The starting design is a 126-residue nanobody with no confidently placed position on its target, a mechanosensitive ion channel family protein from Planctomycetota (the sequence may cover just one domain). All structures and outcomes here are computed, and none comes from a laboratory measurement.

Target: MKQEEIINLVQQKLDMHQPKDYRLDVEPRSVRQEQDWWFVGVKPSTAGIRRYSYYDVMAQVSREIEDQCGVNITLVPPPSGVRRKD

Starting design: QVQLQESGGGLVQAGGSLRLSCAASGSVSIILLAGWYRQAPGKEREFVAGIKLAGNTDYADSVKGRFTISRDNAKNTVYLQMNSLKPEDTAVYYCAVALEFTETGNLRSESAYNYWGQGTQVTVSS

Co-folded model of the target and the binder:
Amino acid sequence: MKQEEIINLVQQKLDMHQPKDYRLDVEPRSVRQEQDWWFVGVKPSTAGIRRYSYYDVMAQVSREIEDQCGVNITLVPPPSGVRRKD
Amino acid sequence: QVQLQESGGGLVQAGGSLRLSCAASGSVSIILLAGWYRQAPGKEREFVAGIKLAGNTDYADSVKGRFTISRDNAKNTVYLQMNSLKPEDTAVYYCAVALEFTETGNLRSESAYNYWGQGTQVTVSS
Repeated sequence: MKQEEIINLVQQKLDMHQPKDYRLDVEPRSVRQEQDWWFVGVKPSTAGIRRYSYYDVMAQVSREIEDQCGVNITLVPPPSGVRRKD
Repeated sequence: QVQLQESGGGLVQAGGSLRLSCAASGSVSIILLAGWYRQAPGKEREFVAGIKLAGNTDYADSVKGRFTISRDNAKNTVYLQMNSLKPEDTAVYYCAVALEFTETGNLRSESAYNYWGQGTQVTVSS
């Protein structure tokens, strides 16, 4: 699978579980693969949203993608501030 | 709008081979799951083979080792290679795909798929 396909897949599933007052979007620069496992950063559209407020959405999206597509994936919050290296 | 076009069915002698194709066209982004089902006269439709986006496969016991499911994502096409065909394999074969997330990723569950083809006849003569 290519990184672009993972981004589109995750965003599609996120769009099925979007919060009421803000959006969750994939951060393309935070996507990485370790062997057969994908890690995908997810960022809220609005500043000041606490990370624990959307952890359940990220966990649910991860589980559904694994169950429904067989893709090994974990959605993660991005690093504090700007991503330093990847 | 999505259309599935099945092809490759026909009449073949026992021991022979056929390759079924299922091409998805229209508003298709990516096939999340694909499966082949079959229905013989007077019988219920049954699972034959399925494949997930990541390449995980599953097969009915009756076809394992003889049939191979595969996919070409660039062409949005799913294949079923059928070798060592037997008269018992005679049926209408249906392609099924999930192009959107559904209730389940269980390849054997018909509710996992949101589009179905019209079927193609496979007849295996003695």

Residues are numbered sequentially along each chain, not by an antibody scheme. Every round makes swaps in the parent, the best binder so far.

Round 1 makes L107F in CDR3, where Leu107 has no assignable contacts. Predicted affinity is essentially unchanged, and the parent stays. The larger, aromatic side chain leaves the docking just as uncertain.

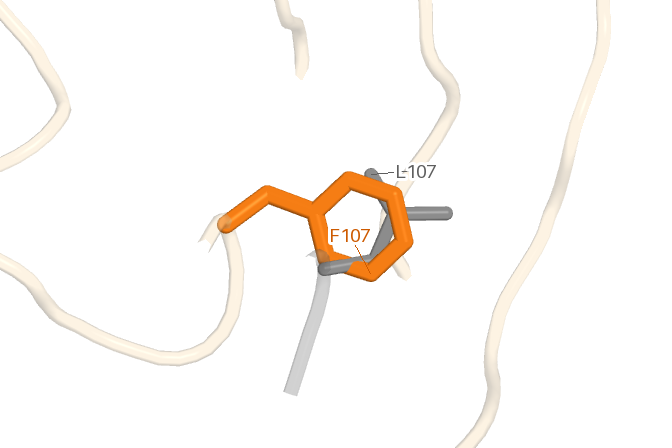
The L107F site, with no target residue near enough to draw; close-ups show old side chains in gray, new ones in orange and target residues in blue. Each close-up shows one of several predicted models, with close polar atoms joined by dashes; the description keeps to bonds found in a majority of the models.

Round 2 tries L99Q/F101P, replacing two hydrophobic CDR3 residues with no established partners. Computed binding goes down, and the pair is dropped. Without a reliable structure for either design, contacts cannot explain the loss.

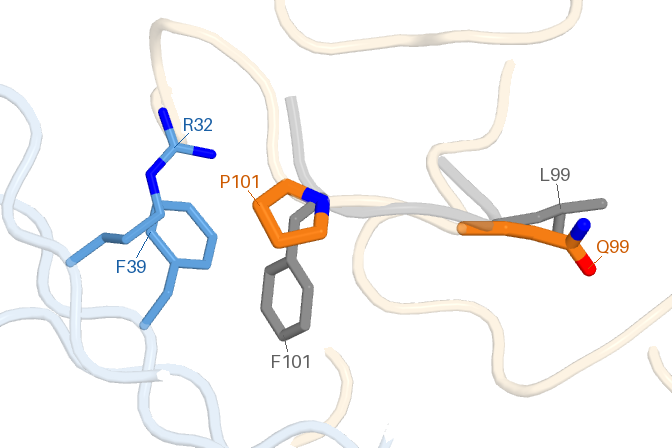
L99Q/F101P near target Arg32 and Phe39, with the old binder overlaid on the new pose.

Round 3 makes A54G, removing a methyl group from a CDR2 residue that also lacks defined contacts. Predicted affinity increases greatly, and this becomes the parent. The binder now settles on the target, with a backbone-to-backbone hydrogen bond between Gly54 and target Cys69. Glycine probably allows a close approach or a backbone conformation that alanine hinders.

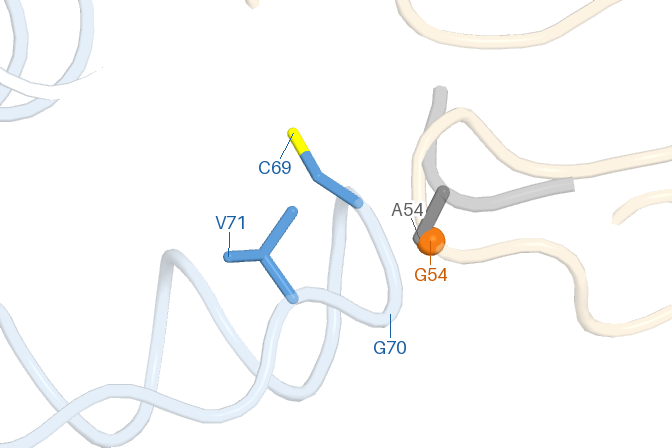
A54G with target Cys69, Gly70 and Val71.

Round 4 combines G54R/F101Y/T102I. Gly54 holds the new hydrogen bond, Phe101 nestles against target Leu9, Gln12, Lys13, Met16, Gln68 and Cys69, and Thr102 grazes target Gln68. Computed binding falls steeply, so the parent stands. The docking becomes uncertain again. Arginine may crowd a spot where even alanine was unfavorable, although the other swaps could contribute.

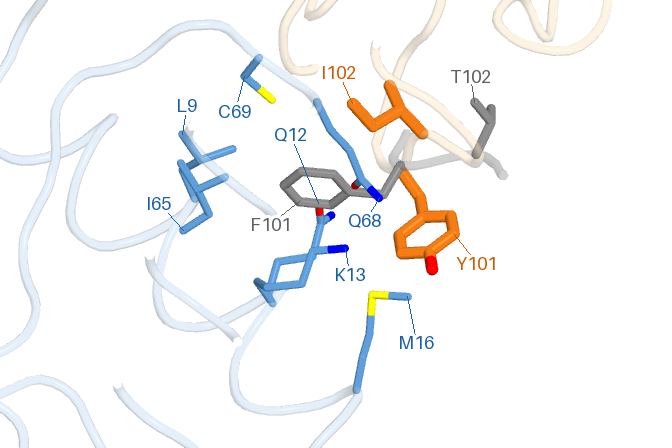
F101Y/T102I overlaid on the parent's pose, with target Leu9, Gln12, Lys13, Met16, Ile65, Gln68 and Cys69.

Round 5 tests L53G in CDR2. Leu53 rests on target Met1 and Val71, and its backbone hydrogen-bonds to that of Cys69. A large decrease in predicted affinity follows, and the swap is discarded. No dependable pose remains. Glycine can still make backbone bonds, so the likely costs are lost hydrophobic packing and a floppier loop.

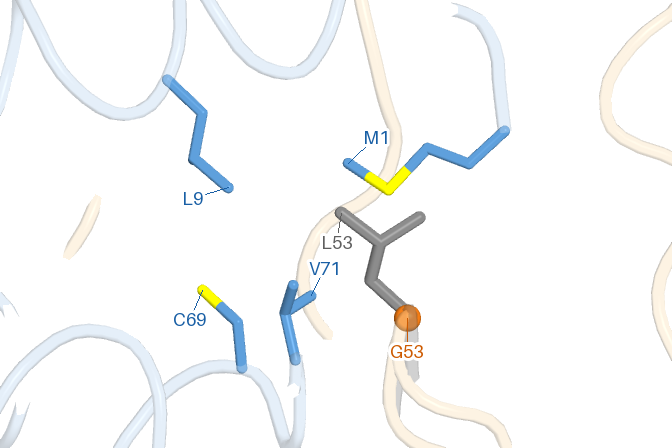
L53G overlaid on the parent's pose, with target Met1, Leu9, Cys69 and Val71.

Round 6 pairs I30S/N56M. Ile30 in CDR1 lies against target Glu5, while Asn56 in CDR2 brushes Gly70. Computed binding goes down sharply, and neither swap is kept. The variant cannot be placed with confidence, and the old contacts do not reveal which change matters.

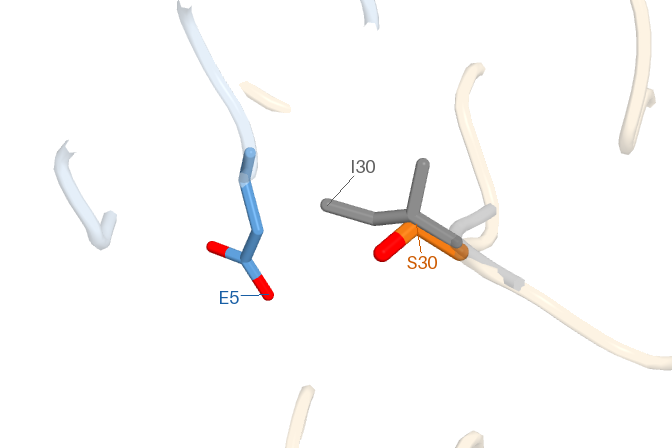
I30S overlaid on the parent's pose, with target Glu5.

Round 7 makes L53V/T102H/E103N. Leu53 covers target Met1 and Val71, and the two CDR3 residues lightly touch Gln68. Predicted affinity decreases greatly, leaving the parent in place. The binder loses its defined position. Short, β-branched valine may not reach leucine's partners, but its effect is not isolated.

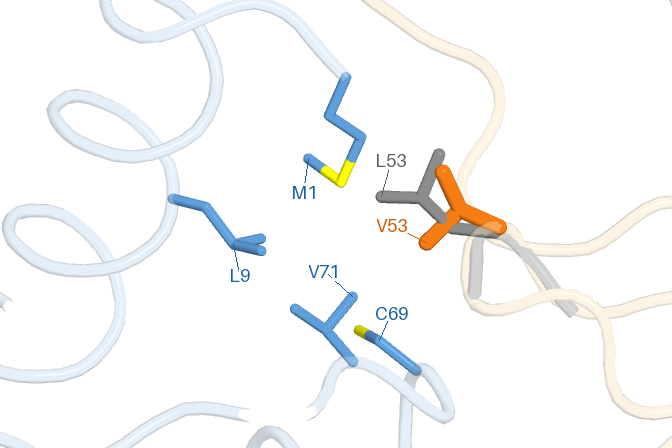
L53V with target Met1, Leu9, Cys69 and Val71.

Round 8 introduces L33I/N56Y/F101I. Leu33 in CDR1 and Asn56 skim target Gln68 and Gly70, respectively, whereas Phe101 has a broad helical footprint. The result is a steep drop in computed binding, and the set is rejected. The model offers no trustworthy arrangement. Isoleucine may fill the ring's space poorly, or a bulky residue at position 56 may interfere, as it might have in round 6.

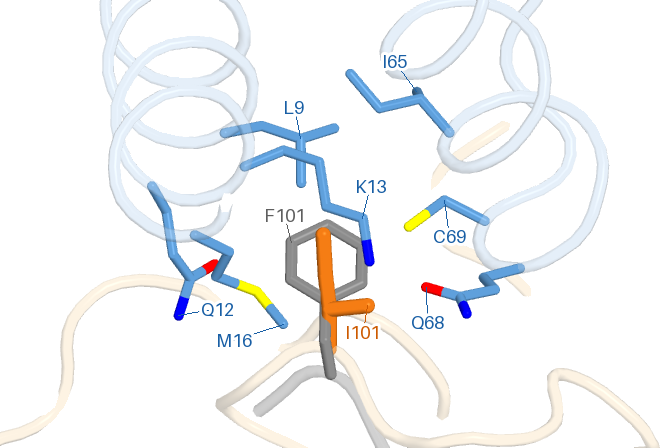
F101I with target Leu9, Gln12, Lys13, Met16, Ile65, Gln68 and Cys69.

Round 9 tries L53M alone, at the leucine lying on target Met1 and Val71. Predicted affinity decreases, and the parent keeps its leucine. The pose is unresolved even though the side chain remains hydrophobic. In these surroundings, the more flexible methionine may anchor the loop less well.

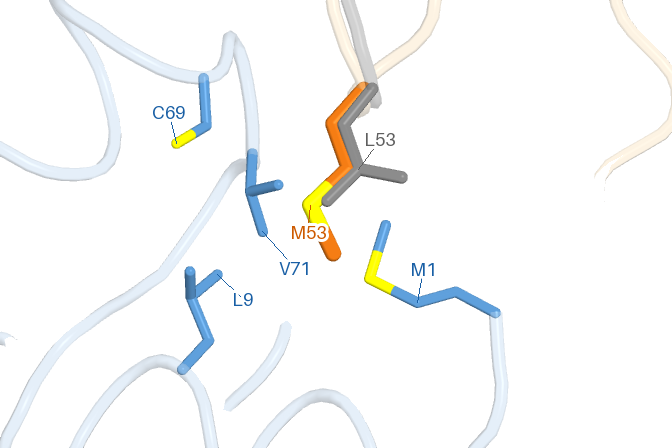
L53M with target Met1, Leu9, Cys69 and Val71.

Round 10 combines I30S/L33R/K52N. Ile30 contacts target Glu5, Leu33 just reaches Gln68, and Lys52 in CDR2 leans on Cys69 and hydrogen-bonds to the Asp67 backbone. Computed binding goes up, and all three swaps carry forward. Ser30 hydrogen-bonds to Glu5, Arg33 bonds to both the side chain and backbone of Gln68, and Asn52 keeps the Cys69 contact without the Asp67 bond. Elsewhere, binder Leu53 gains packing on Cys69, Thr102 gains a backbone hydrogen bond to Gln68, and Phe101 trades Met16 for Ile65. Giving polar target groups polar partners plausibly helps, though no single swap can be credited. I30S was also in the round 6 loss, so its companions evidently matter.

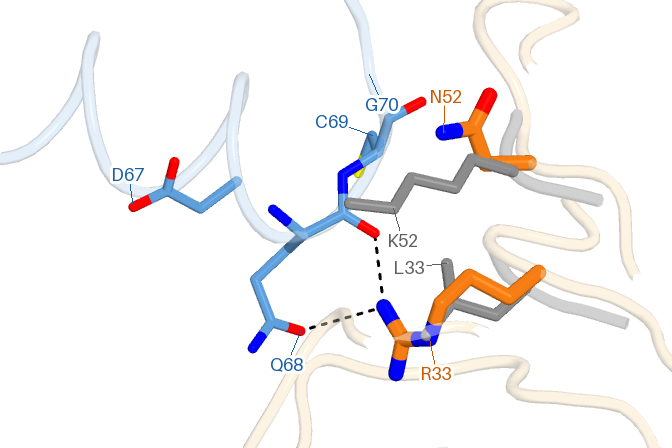
L33R/K52N with target Asp67, Gln68, Cys69 and Gly70.

Round 11 makes S29G/N52S. Ser29 in CDR1 grazes target Glu5, and Asn52 sits against Cys69. Predicted affinity decreases, so the round 10 parent stays. Gly29 has no persistent contact, Ser52 hydrogen-bonds to the Cys69 backbone, and Phe101 picks up packing on Cys69. These gains do not explain the decline; a looser CDR1 or the loss of asparagine's packing may outweigh them.

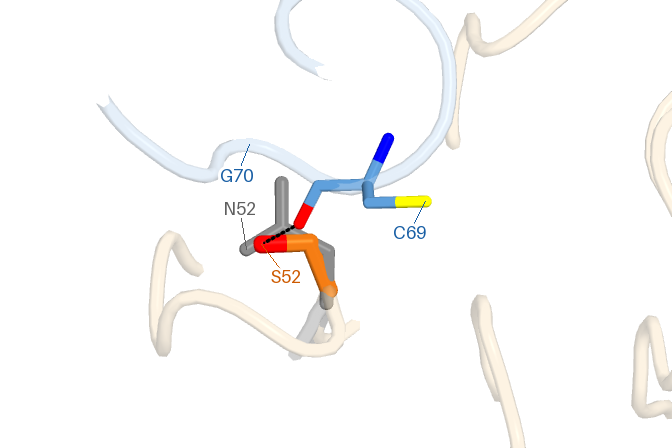
N52S with target Cys69 and Gly70.

Round 12 pairs L53M/E100K. Leu53 now touches target Met1, Cys69 and Val71, while Glu100 in CDR3 has no lasting partner. Computed binding goes up, making this the new parent. Met53 retains those contacts and the backbone bond to Cys69, and it also reaches Leu9. Lys100 makes no steady contact. Because L53M alone lowered predicted affinity in round 9, methionine's longer reach may pay off only after the round 10 swaps. Alternatively, the charge reversal at position 100 may help indirectly.

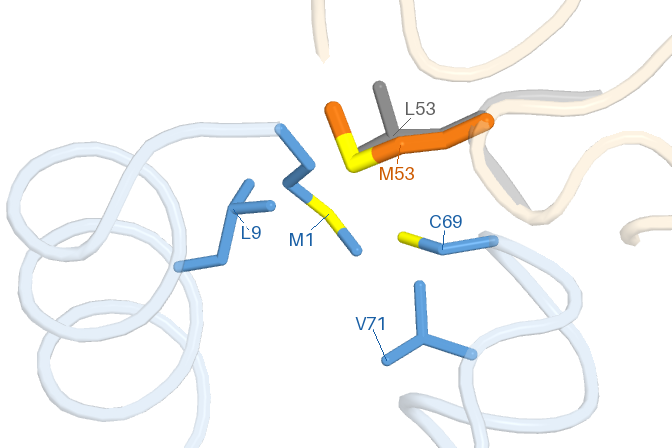
L53M with target Met1, Leu9, Cys69 and Val71.

Round 13 tests T104R, at a CDR3 threonine in light contact with target Asp67 and Gln68. Predicted affinity decreases sharply, and the swap is set aside. Arg104 finds no stable partner, despite the nearby acidic Asp67. So small a contact loss hardly explains the drop; threonine may help shape the loop.

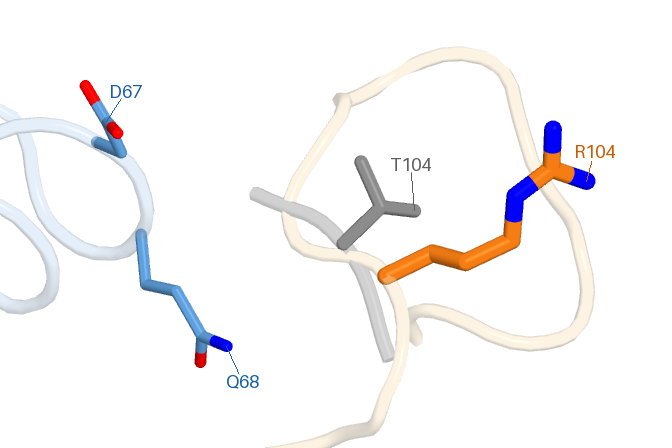
T104R with target Asp67 and Gln68.

Round 14 makes R33K/G105L. Arg33 hydrogen-bonds to the side chain and backbone of target Gln68, and Gly105 in CDR3 forms a backbone hydrogen bond to Asp67. Computed binding goes down by a wide margin, and the parent is retained. The complex is no longer well defined. Lysine keeps the charge but lacks arginine's spread of hydrogen-bond donors, while leucine may obstruct the backbone's approach. Either could be responsible.

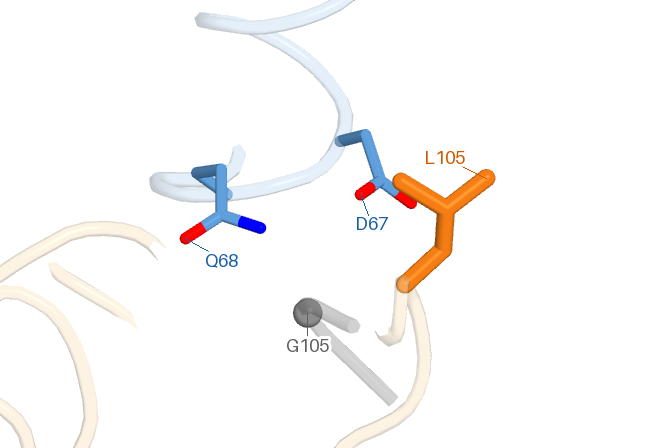
G105L overlaid on the parent's pose, with target Asp67 and Gln68.

Round 15 combines F101L/T102S/T104D. In this parent, Phe101 meets target Leu9, Gln12, Lys13, Ile65, Gln68 and, once again, Met16. Thr102 has its backbone bond to Gln68, and Thr104 brushes Asp67 and Gln68. Predicted affinity falls greatly, and the swaps are dropped. No reliable docking emerges. Leucine offers less surface than the ring, and Asp104 may repel target Asp67, but these effects cannot be separated.

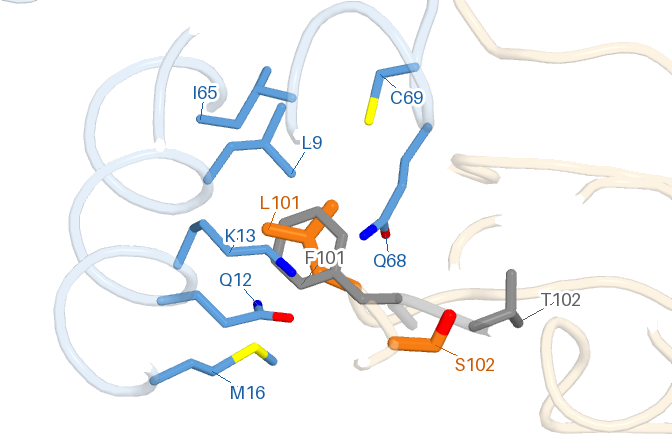
F101L/T102S with target Leu9, Gln12, Lys13, Met16, Ile65, Gln68 and Cys69.

Round 16 tries N52H/T104A/G105D. Asn52 rests on target Cys69, Thr104 skims Asp67 and Gln68, and Gly105 bonds through its backbone to Asp67. Computed binding suffers a large drop, so the parent is unchanged. The binder's placement is uncertain. Asp105 would add bulk and like charge beside target Asp67, a plausible cause, though the other swaps may share it.

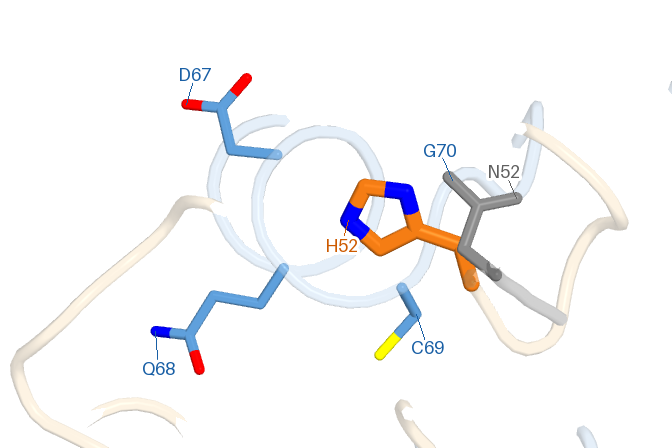
N52H with target Asp67, Gln68, Cys69 and Gly70.

Round 17 makes S30R/L32S in CDR1. Ser30 hydrogen-bonds to target Glu5, and Leu32 lies against Leu9 and Cys69. Predicted affinity decreases steeply, and the pair is not kept. The model finds no firm pose. Arginine could in principle pair with Glu5 but may be too long here, and serine at position 32 gives up hydrophobic packing.

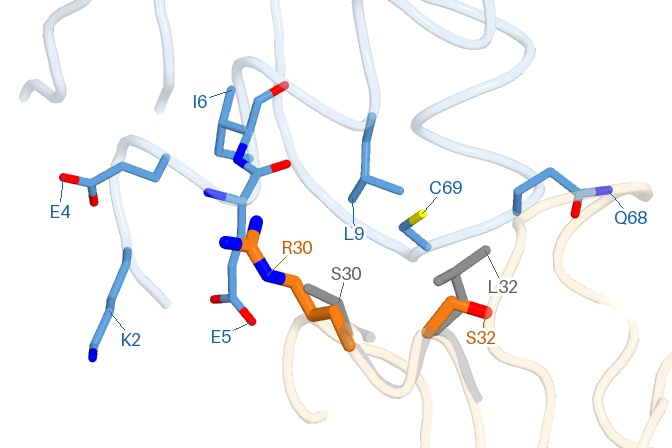
S30R/L32S overlaid on the parent's pose, with target Lys2, Glu4, Glu5, Ile6, Leu9, Gln68 and Cys69.

The best design overall comes from round 12 and carries I30S/L33R/K52N/L53M/A54G/E100K. Its predicted affinity is far above that of the start, and its interface is modelled with moderate confidence.

Final design: QVQLQESGGGLVQAGGSLRLSCAASGSVSSILRAGWYRQAPGKEREFVAGINMGGNTDYADSVKGRFTISRDNAKNTVYLQMNSLKPEDTAVYYCAVALKFTETGNLRSESAYNYWGQGTQVTVSS

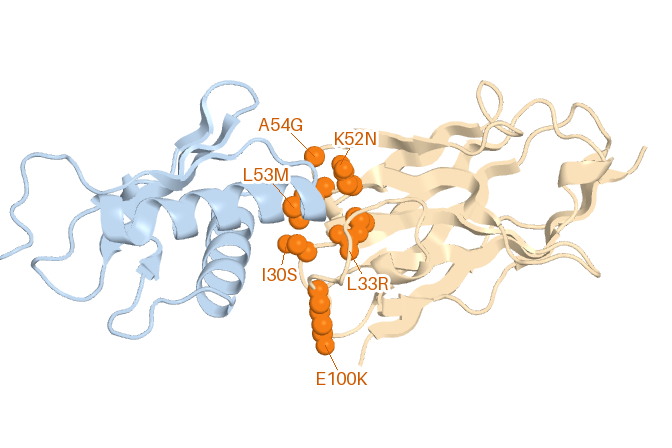
The whole final complex, with the target in pale blue, the binder in pale orange and side chains that differ from the start as orange spheres.

For this target, the predictions favor a binder that hydrogen-bonds to the helix end at Asp67, Gln68 and Cys69 and covers the neighboring hydrophobic surface. The clearest preferences are in CDR2: glycine at position 54 and a sizeable hydrophobic residue at 53, both bonding to the backbone of target Cys69. Position 53 packs against target Met1 and Val71, with methionine favored over leucine only in the later background and together with Lys100.

The remaining preferences rest mostly on combined swaps and are less certain. Binder Phe101 supplies an aromatic ring for the surface around target Leu9, Met16 and Ile65, while Leu32 covers Leu9 and Cys69 and Asn52 adds packing on Cys69. Small, polar Ser30 suits target Glu5, and Arg33 suits Gln68. In CDR3, Thr102 and Gly105 provide backbone hydrogen bonds to target Gln68 and Asp67.

The predictions argue against adding a side chain at binder position 54, stripping the one at 53, or placing arginine at 104. More tentatively, they disfavor replacing Phe101 or Gly105, enlarging Asn56, and putting acidic residues next to target Asp67.